# Shaping an antibody against a GNAT family acetyltransferase

The surface this antibody covers is built around a leucine-bearing loop and the helix that follows it, with a charged patch alongside. It belongs to a GNAT family acetyltransferase from Enterococcaceae. The binder is an Fv, with heavy (HC) and light (LC) variable domains, each numbered sequentially. All structures and outcomes here come from prediction, and none has been measured.

Target sequence: MYTLHTNDTLSLVYKDALDIRKQVFIIEQQVPSEREIDTDEKQAVHFVLYNEQQIPVATVRLLASNDNTMKVQRMAVIKDARRKGYGKILIREIESYVKETKYQKISLGAQVSACDFYRHLGYQEKGDFFWDAGIKHITMTKFIY

Starting antibody: VH: DVQLQESGPSLVKPSQTLSLTCSVTGDSDDIDIWSWIRKFPGNRLEYMGYVYLDGSTDYNPSLKSRISITRDTSKNQYYLDLNSVTTEDTATYYCANGWLIYWGQGTLVTVSA VL: DIVLTQSPATLSVTPGNSVSLSCRASQSIGKEVHWYQQKSHESPRLLIKYIKILVSGIPSRFSGSGSGTDFTLSINSVETEDFGMYFCQQHKNKIATFGGGTKLEIK

The predicted pose of the binder on its target:
């Protein structure tokens, strides 16, 4: 199993990321496509995890927020591949990626149900709860040394 | 399945604008980036450019002053305009998605006086 | 700009024999190297993605290899439906470029 990433929307890696996001967010969660696919697609770095059969099973994107922080967005795992640790693998991959950049912090909007997952990976809650697409979230951050 | 089909003139005179239409049928949700490619006599392929779902474009630098790719999402169509053509623009023109997975059948355009 | 040079330009082969088609890049281009087949009067068809991954439905006699600047498409035991043009393609700098092609023809 392996991870690939790209900042190029013409990459087949990006197509794989988009296919996962369409399956999870648009089809399963009923997010409108015009909300899911936004103007940041070309500025983000898209990551895809491939299983032992080379099937794309999970994705996440990174977007620069300011001079110090990268945001984790669009984390998705296909339904049949959930609870196999794939989310953890992707978070570790993006942390390794960020470590090789000038950025020192990762930020994300965690669904409340996912807070324990990120907390066990060393993320800390910051600020108040907020709603996004009708689901309650909280910002979580981690400094990358 | 996605089907793409090119349409437009087969003969264009030098200095005119070549205008082509790509019509998309089937599951168009698989088309987020729409591109044009051409094949010259002698089998050389050239990626001409694309339009993304948000309307933004990137063009091959060799064509940038002459090319326009646009879309009408309500009709599932996208368009190529190539200005000021010469005989060197004679080629088979293909529409495709940006990842070059779905291709149209191609249409031969001859530029001749 | 990145140039892809394919060789040979024409390759004549008797069905049943095996062949290798070369694609050389003018600079290192990573893993996003893809191979297309175009038969007479047809559109290009994606055969191999990411250097070596066969697209679903493509016969196992096709394979790809390479790294850096040198990439190879191999066909084990060529069949009559395999004759046609073969192109390598890359897009490291956001605009796709193709090699000049190799014509595979009957000997």
């Amino acid at each position: 199993m392996y991870t690939l990433h790209t900042n190029d929307t013409l990459s087949l890696v990006y197509k794989d990321a988009l296919d996962i996001r369409k399956q999870v967010f648009i089809i399963e969660q009923q997010v409108p496509s015009e909300r899911e696919i936004d103007t940041d697609e070309k500025q983000a770095v898209h990551f895809v995890l491939y299983n032992e059969q080379q099937i794309p099973v999970a994705t996440v994107r990174l977007l620069a927020s300011n001079d110090n922080t990268m945001k984790v967005q669009r984390m998705a795992v296909i339904k049949d591949a959930r609870r196999k640790g794939y989310g953890k693998i992707l978070i570790r991959e993006i942390e390794s990626y960020v470590k090789e950049t000038k950025y020192q912090k990762i930020s994300l909007g965690a669904q409340v149900s996912a807070c324990d997952f990120y907390r066990h990976l060393g993320y800390q809650e910051k600020g108040d709860f907020f709603w996004d697409a009708g689901i309650k979230h909280i910002t979580m951050t981690k400094f990358i040394y | 399945d996605v089907q793409l089909q090119e349409s437009g003139p087969s003969l264009v005179k030098p200095s005119q604008t070549l205008s082509l239409t790509c019509s998309v049928t089937g599951d168009s949700d698989d088309i987020d980036i729409w591109s044009w490619i051409r094949k010259f006599p002698g089998n050389r392929l050239e990626y001409m450019g694309y339009v993304y779902l948000d309307g933004s474009t990137d063009y091959n630098p060799s064509l940038k002053s002459r090319i326009s790719i646009t879309r009408d999402t309500s009709k599932n169509q996208y368009y190529l305009d190539l200005n000021s053509v010469t005989t060197e623009d004679t080629a088979t023109y293909y529409c495709a998605n940006g990842w070059l997975i779905y291709w149209g059948q191609g249409t031969l355009v001859t530029v001749s006086a | 700009d990145i140039v892809l040079t394919q060789s040979p330009a024409t390759l004549s082969v008797t069905p049943g024999n095996s062949v290798s088609l070369s694609c050389r890049a003018s600079q290192s281009i990573g893993k996003e190297v893809h191979w297309y087949q175009q038969k007479s009067h047809e559109s290009p068809r994606l055969l191999i993605k990411y250097i070596k991954i066969l697209v679903s439905g493509i016969p196992s006699r096709f394979s790809g290899s390479g790294s850096g600047t040198d990439f190879t498409l191999s066909i084990n035991s060529v069949e009559t439906e395999d004759f046609g043009m073969y192109f390598c393609q890359q897009h490291k700098n956001k605009i796709a470029t193709f090699g000049g092609g190799t014509k595979l023809e009957i000997k």

Each variant is compared with the parent sequence, meaning the best design up to that point.

## The central loop and helix

What does HC W99F do? HC Trp99, in CDR-H3, hydrogen-bonds to the backbone of target Thr9 and Ser11 and lies against Leu10, Leu12, Tyr14, Lys15 and Leu18.

Result: The mutation is predicted to boost binding and is kept. Phenylalanine gives up those hydrogen bonds but contacts target Leu10, Ser11, Tyr14 and Lys15, while salt bridges form elsewhere to target Lys15 and Lys42. The smaller ring may let the antibody settle more comfortably.

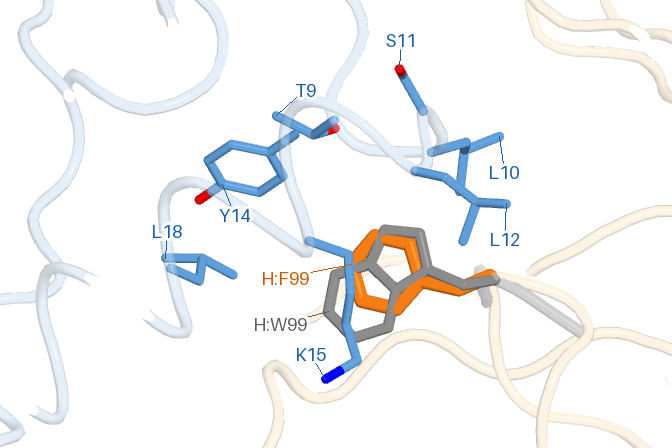
HC W99F, with the old side chain gray, the new one orange, and target residues including Leu10, Tyr14 and Lys15 blue. Throughout, dashed lines are the polar contacts of just the one model drawn; only those that persist from model to model count as bonds in the text.

What if HC F99Y adds a hydroxyl to that ring, where it meets target Leu10, Ser11, Tyr14 and Lys15?

Result: The predicted effect is strongly negative. Tyrosine touches the same residues but makes no hydrogen bond to the target, so the cost may come from burying an unpartnered polar group.

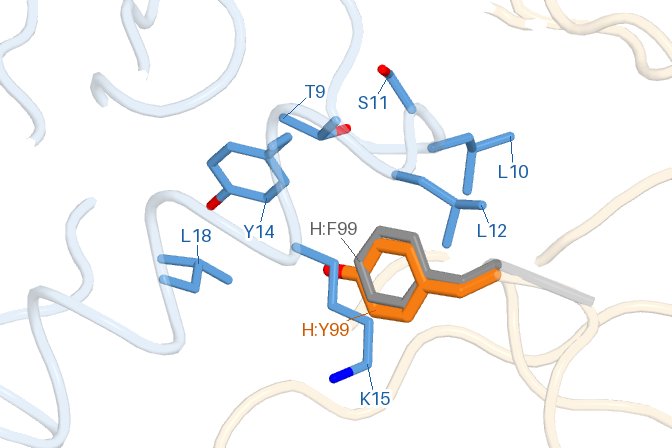
HC F99Y beside target Leu10, Ser11, Tyr14 and Lys15.

How does LC Y50F fare? In CDR-L2, LC Tyr50 rests on target Leu4, Leu12 and Val13, hydrogen-bonding to Asp16 and the backbone of Leu12 and Val13.

Result: This variant is more likely to bind, by the model, and becomes the parent sequence. The hydrogen bonds go and the packing stays, suggesting that these aliphatic residues prefer a wholly nonpolar ring.

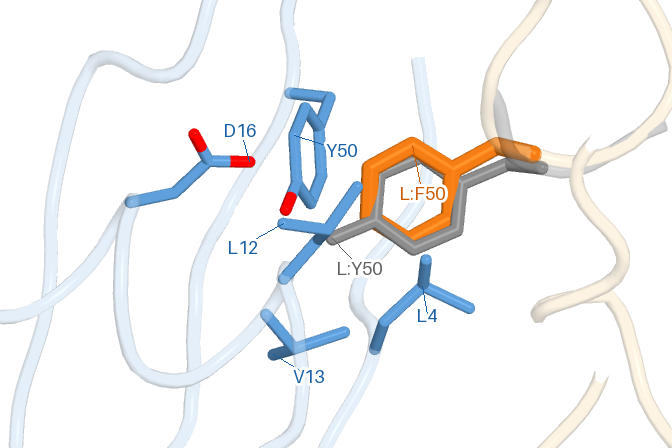
LC Y50F with target Leu4, Leu12, Val13 and Asp16.

## CDR-H1 and CDR-L1 along the helix

Does a longer acid matter in HC D29E? HC Asp29 only grazes target Lys22.

Result: Predicted binding is essentially unchanged, and the parent sequence stays. Glutamate's contact with that lysine is just as faint.

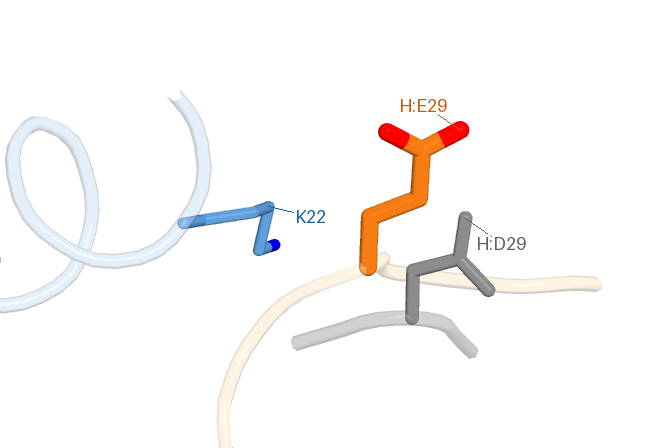
HC D29E near target Lys22.

What about HC D30E, where the original aspartate sits near the like charge of target Asp19?

Result: The predicted effect is neutral, so the mutation is not kept. Glutamate has no stable target contact, and any repulsion it relieves is probably minor.

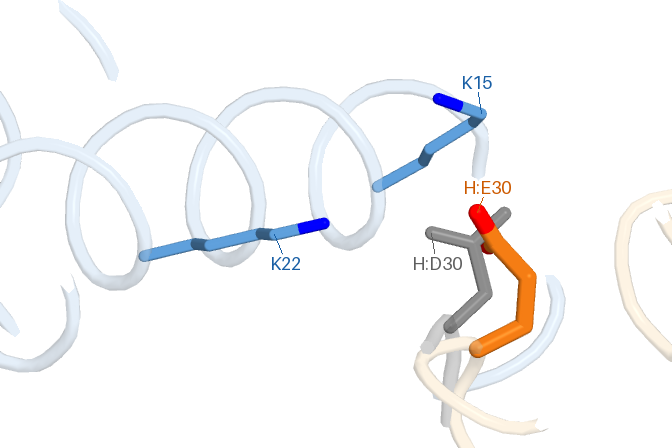
HC D30E with target Lys15 and Lys22.

What follows from shortening an acid with LC E32D? LC Glu32 lies against target Ser11, hydrogen-bonding to it and to the backbone of Leu12.

Result: The change is expected to hurt. Aspartate keeps the bond to target Ser11 but loses the backbone bond, apparently for lack of reach.

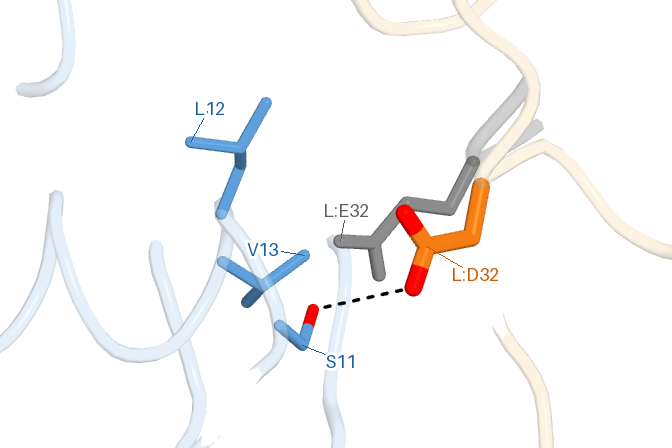
LC E32D beside target Ser11, Leu12 and Val13.

## The loop and the neighboring charged patch

How do HC Y52F and HC G98A act together? HC Tyr52, in CDR-H2, contacts target Thr9 and Lys42, while HC Gly98, in CDR-H3, brushes target Leu10.

Result: The pair is expected to help, and both are carried forward. HC Phe52 adds contact with target Glu41, HC Ala98 lightly touches target Thr9 and Leu10, and HC Tyr50 gains a hydrogen bond to target Thr9. Better ring packing or a stiffer loop could be responsible, but neither mutation is tested alone.

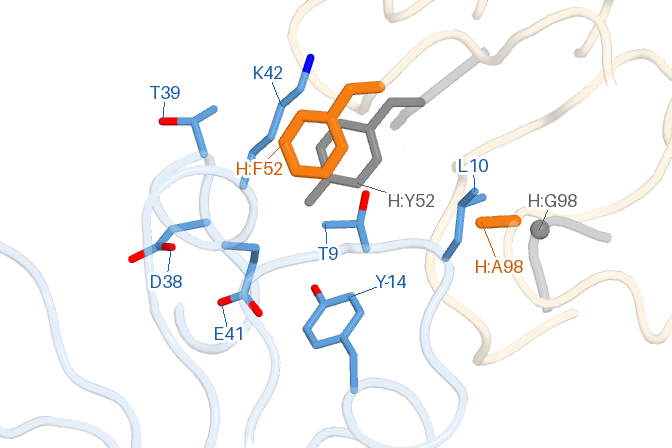
HC Y52F and G98A with target Thr9, Leu10, Glu41 and Lys42.

What does added bulk do in LC A96F? LC Ala96, in CDR-L3, scarcely reaches target Leu10.

Result: It is predicted to diminish binding. The ring does press against that leucine, but LC Lys94 loses its bond to the target Lys42 backbone. The extra volume may disturb its neighbors.

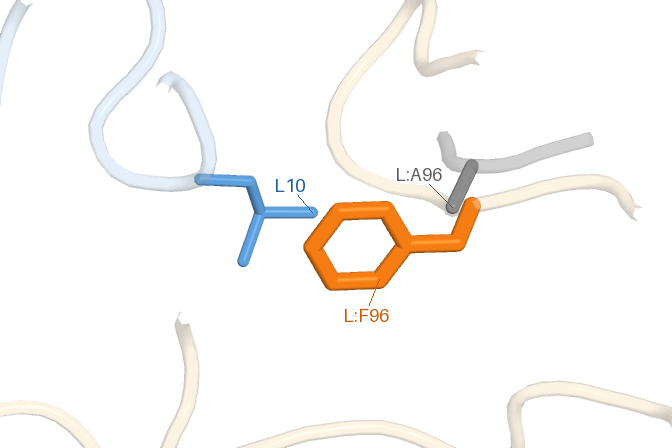
LC A96F next to target Leu10.

What happens with HC L53I and HC D54A in CDR-H2? HC Leu53 skims target Ile37 and Asp38, and HC Asp54 rests on target Thr39.

Result: The combined predicted effect is negative. Isoleucine only grazes target Ile37, alanine hardly meets Thr39, and HC Ile31 leaves target Tyr14 and Leu18. Looser packing is a plausible cause, though the blame cannot be divided.

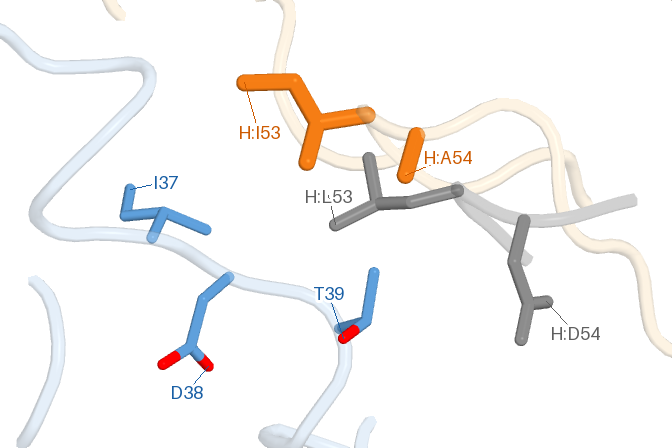
HC L53I and D54A with target Ile37, Asp38 and Thr39.

How does a neutral amide compare in LC K94N? LC Lys94, in CDR-L3, lies against target Asp8, bonds to it through its own backbone, and also hydrogen-bonds to the target Lys42 backbone.

Result: By the model, this variant is less likely to bind. Asparagine keeps the bond to target Asp8 and adds hydrogen bonds to Thr9, but loses the Asp8 packing and the Lys42 link. Lysine's length or charge may matter more than the new bonds.

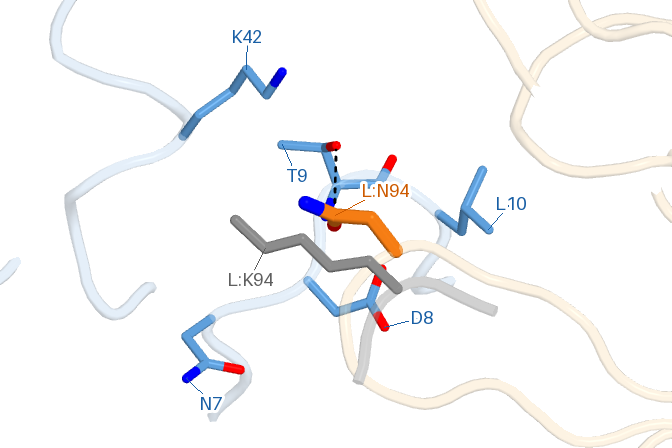
LC K94N with target Asp8, Thr9 and Lys42.

And if LC K94D reverses the charge of that lysine, which spans target Asp8 and Lys42?

Result: The reversal is expected to hurt. Aspartate loses those contacts and merely brushes target Leu10. A short acid probably makes a poor neighbor for target Asp8.

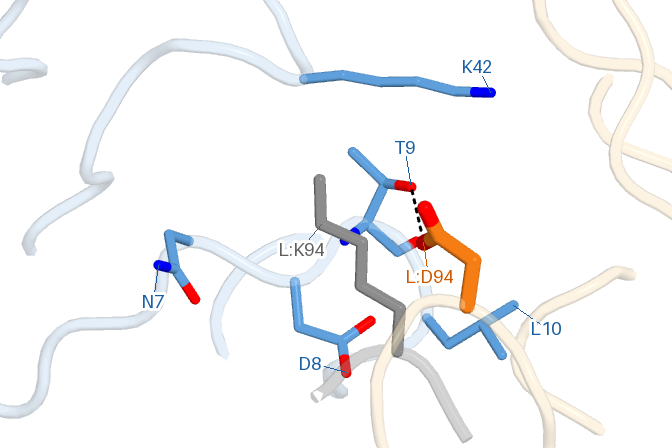
LC K94D with target Asp8, Leu10 and Lys42.

## The start of the helix and its surroundings

What does LC E32N do? LC Glu32 now contacts target Val13, in addition to its bonds with Ser11 and the Leu12 backbone.

Result: It is predicted to diminish binding sharply. Asparagine loses the hydrogen bonds and retains only a faint touch on target Ser11. Alongside the milder loss with aspartate, this suggests that both charge and length count.

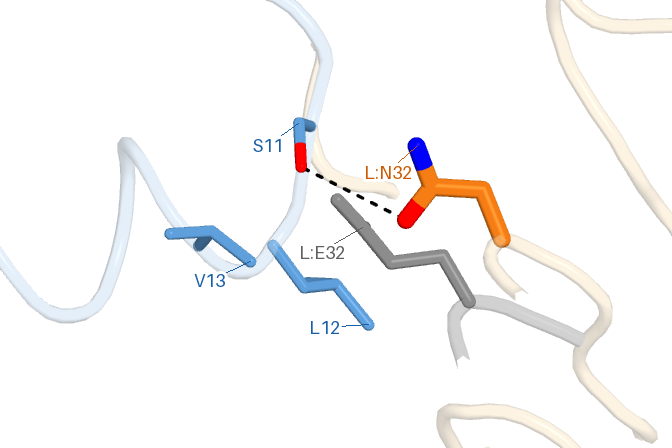
LC E32N beside target Ser11, Leu12 and Val13.

What comes of pairing HC A98S with LC I53R? HC Ala98 lightly touches target Thr9 and Leu10, and LC Ile53, in CDR-L2, leans on target Gln54.

Result: The pair is expected to make little difference and is not adopted. Serine sits much as alanine does, and arginine adds a hydrogen bond to the target Gln54 backbone. Such a bond at the rim may gain little over one to water.

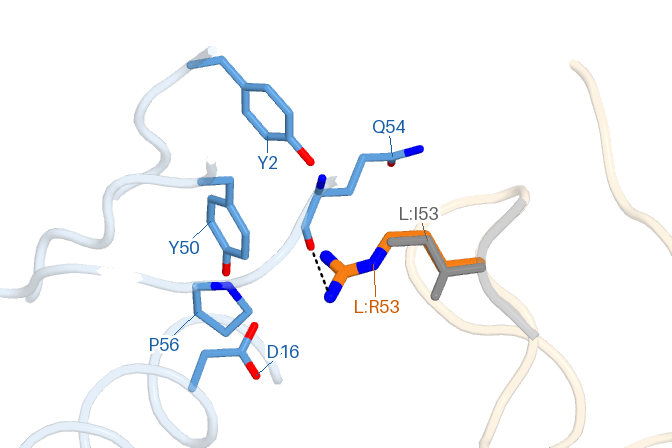
LC I53R with target Gln54 and nearby residues.

How do the aromatic mutations HC L53F and LC E32Y fare together? HC Leu53 skims target Ile37 and Asp38, while LC Glu32 engages target Ser11, Leu12 and Val13.

Result: The model makes this variant far less likely to bind. Phenylalanine settles against target Ile37 and Asp38, but tyrosine abandons glutamate's partners for the target His5 backbone. The other LC Glu32 variants point to tyrosine as the problem, though this pair cannot prove it.

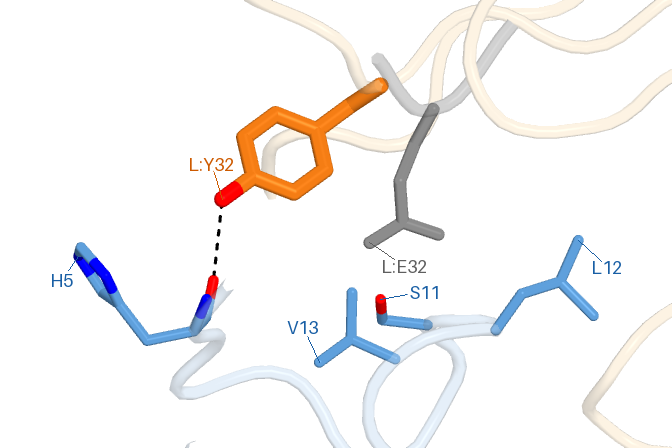
LC E32Y with target His5, Ser11, Leu12 and Val13.

What if HC Y50M replaces a ring with a flexible chain? HC Tyr50, in CDR-H2, hydrogen-bonds to target Thr9 and contacts Lys42.

Result: Predicted binding holds about level, and tyrosine stays. Methionine lies against target Leu10 instead, perhaps an even trade.

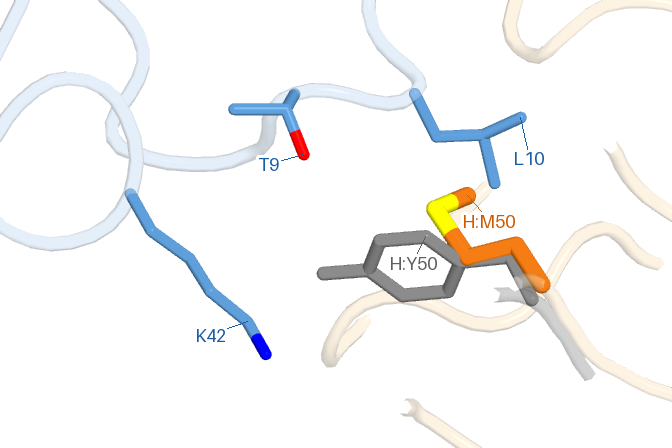
HC Y50M with target Thr9, Leu10 and Lys42.

What is the effect of LC H34M in CDR-L1, where the histidine rests against target Leu12?

Result: The mutation is expected to hurt badly. Methionine still contacts that leucine, and packing elsewhere shows both gains and losses. The contacts do not explain so large a drop.

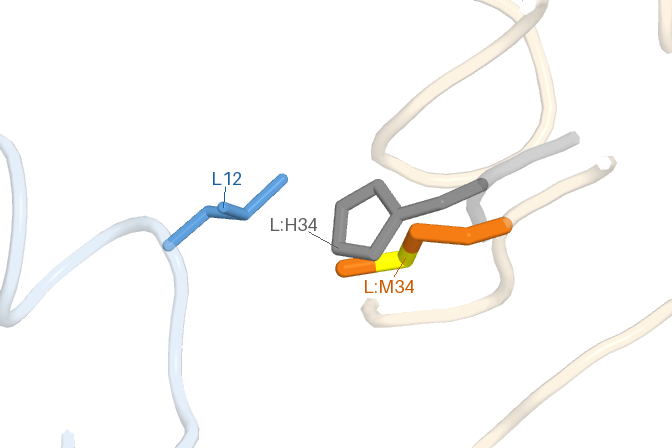
LC H34M beside target Leu12.

What happens when HC F99L and LC F50I swap rings for branched chains? HC Phe99 covers target Leu10, Ser11, Leu12, Tyr14 and Lys15, and LC Phe50 covers target Leu4, Leu12 and Val13.

Result: The predicted effect is large and negative. Leucine loses target Ser11 and Tyr14, while isoleucine only grazes target Leu4, Val13 and Tyr50. The smaller side chains seem to underfill the interface, although their separate shares are unknown.

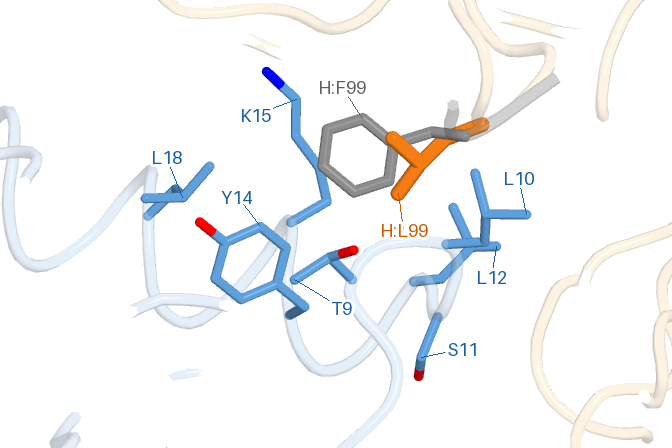
HC F99L with target Leu10, Leu12, Tyr14 and Lys15.

## The whole interface

The best design carries HC Y52F, G98A and W99F together with LC Y50F. By the model, it is far more likely to bind than the starting antibody, and its interface is predicted with confidence.

Final antibody: VH: DVQLQESGPSLVKPSQTLSLTCSVTGDSDDIDIWSWIRKFPGNRLEYMGYVFLDGSTDYNPSLKSRISITRDTSKNQYYLDLNSVTTEDTATYYCANAFLIYWGQGTLVTVSA VL: DIVLTQSPATLSVTPGNSVSLSCRASQSIGKEVHWYQQKSHESPRLLIKFIKILVSGIPSRFSGSGSGTDFTLSINSVETEDFGMYFCQQHKNKIATFGGGTKLEIK

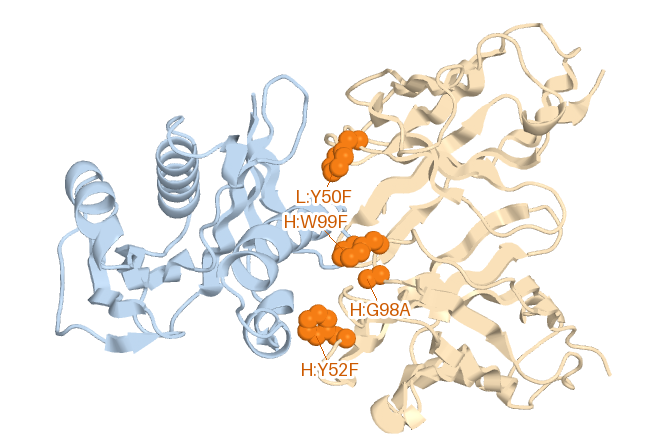
The final complex, with the target pale blue, the binder pale orange, and side chains that differ from the start as orange spheres.

What does this target want from a binder?

The predictions favor nonpolar rings over the target stretch from Leu10 to Lys15. Phenylalanine is preferred to tryptophan or tyrosine at HC position 99, and to tyrosine at LC position 50, even where hydrogen bonds are given up. HC Phe52 and HC Ala98 are favored as a pair.

Around those rings, they favor particular polar residues: LC Glu32 reaching target Ser11 and the Leu12 backbone, LC His34 against target Leu12, and LC Lys94 beside target Asp8. HC Ser56 and HC Asp58 also hold target Lys42 in the model, though neither is varied.

The changes to avoid, by these predictions, are a hydroxyl on HC Phe99, trading both central rings for branched chains, bulk at LC position 96, HC L53I combined with D54A, and the tested replacements of LC Glu32, His34 and Lys94. HC positions 29, 30 and 50 and LC position 53 appear more tolerant, and an added contact alone does not reliably improve predicted binding.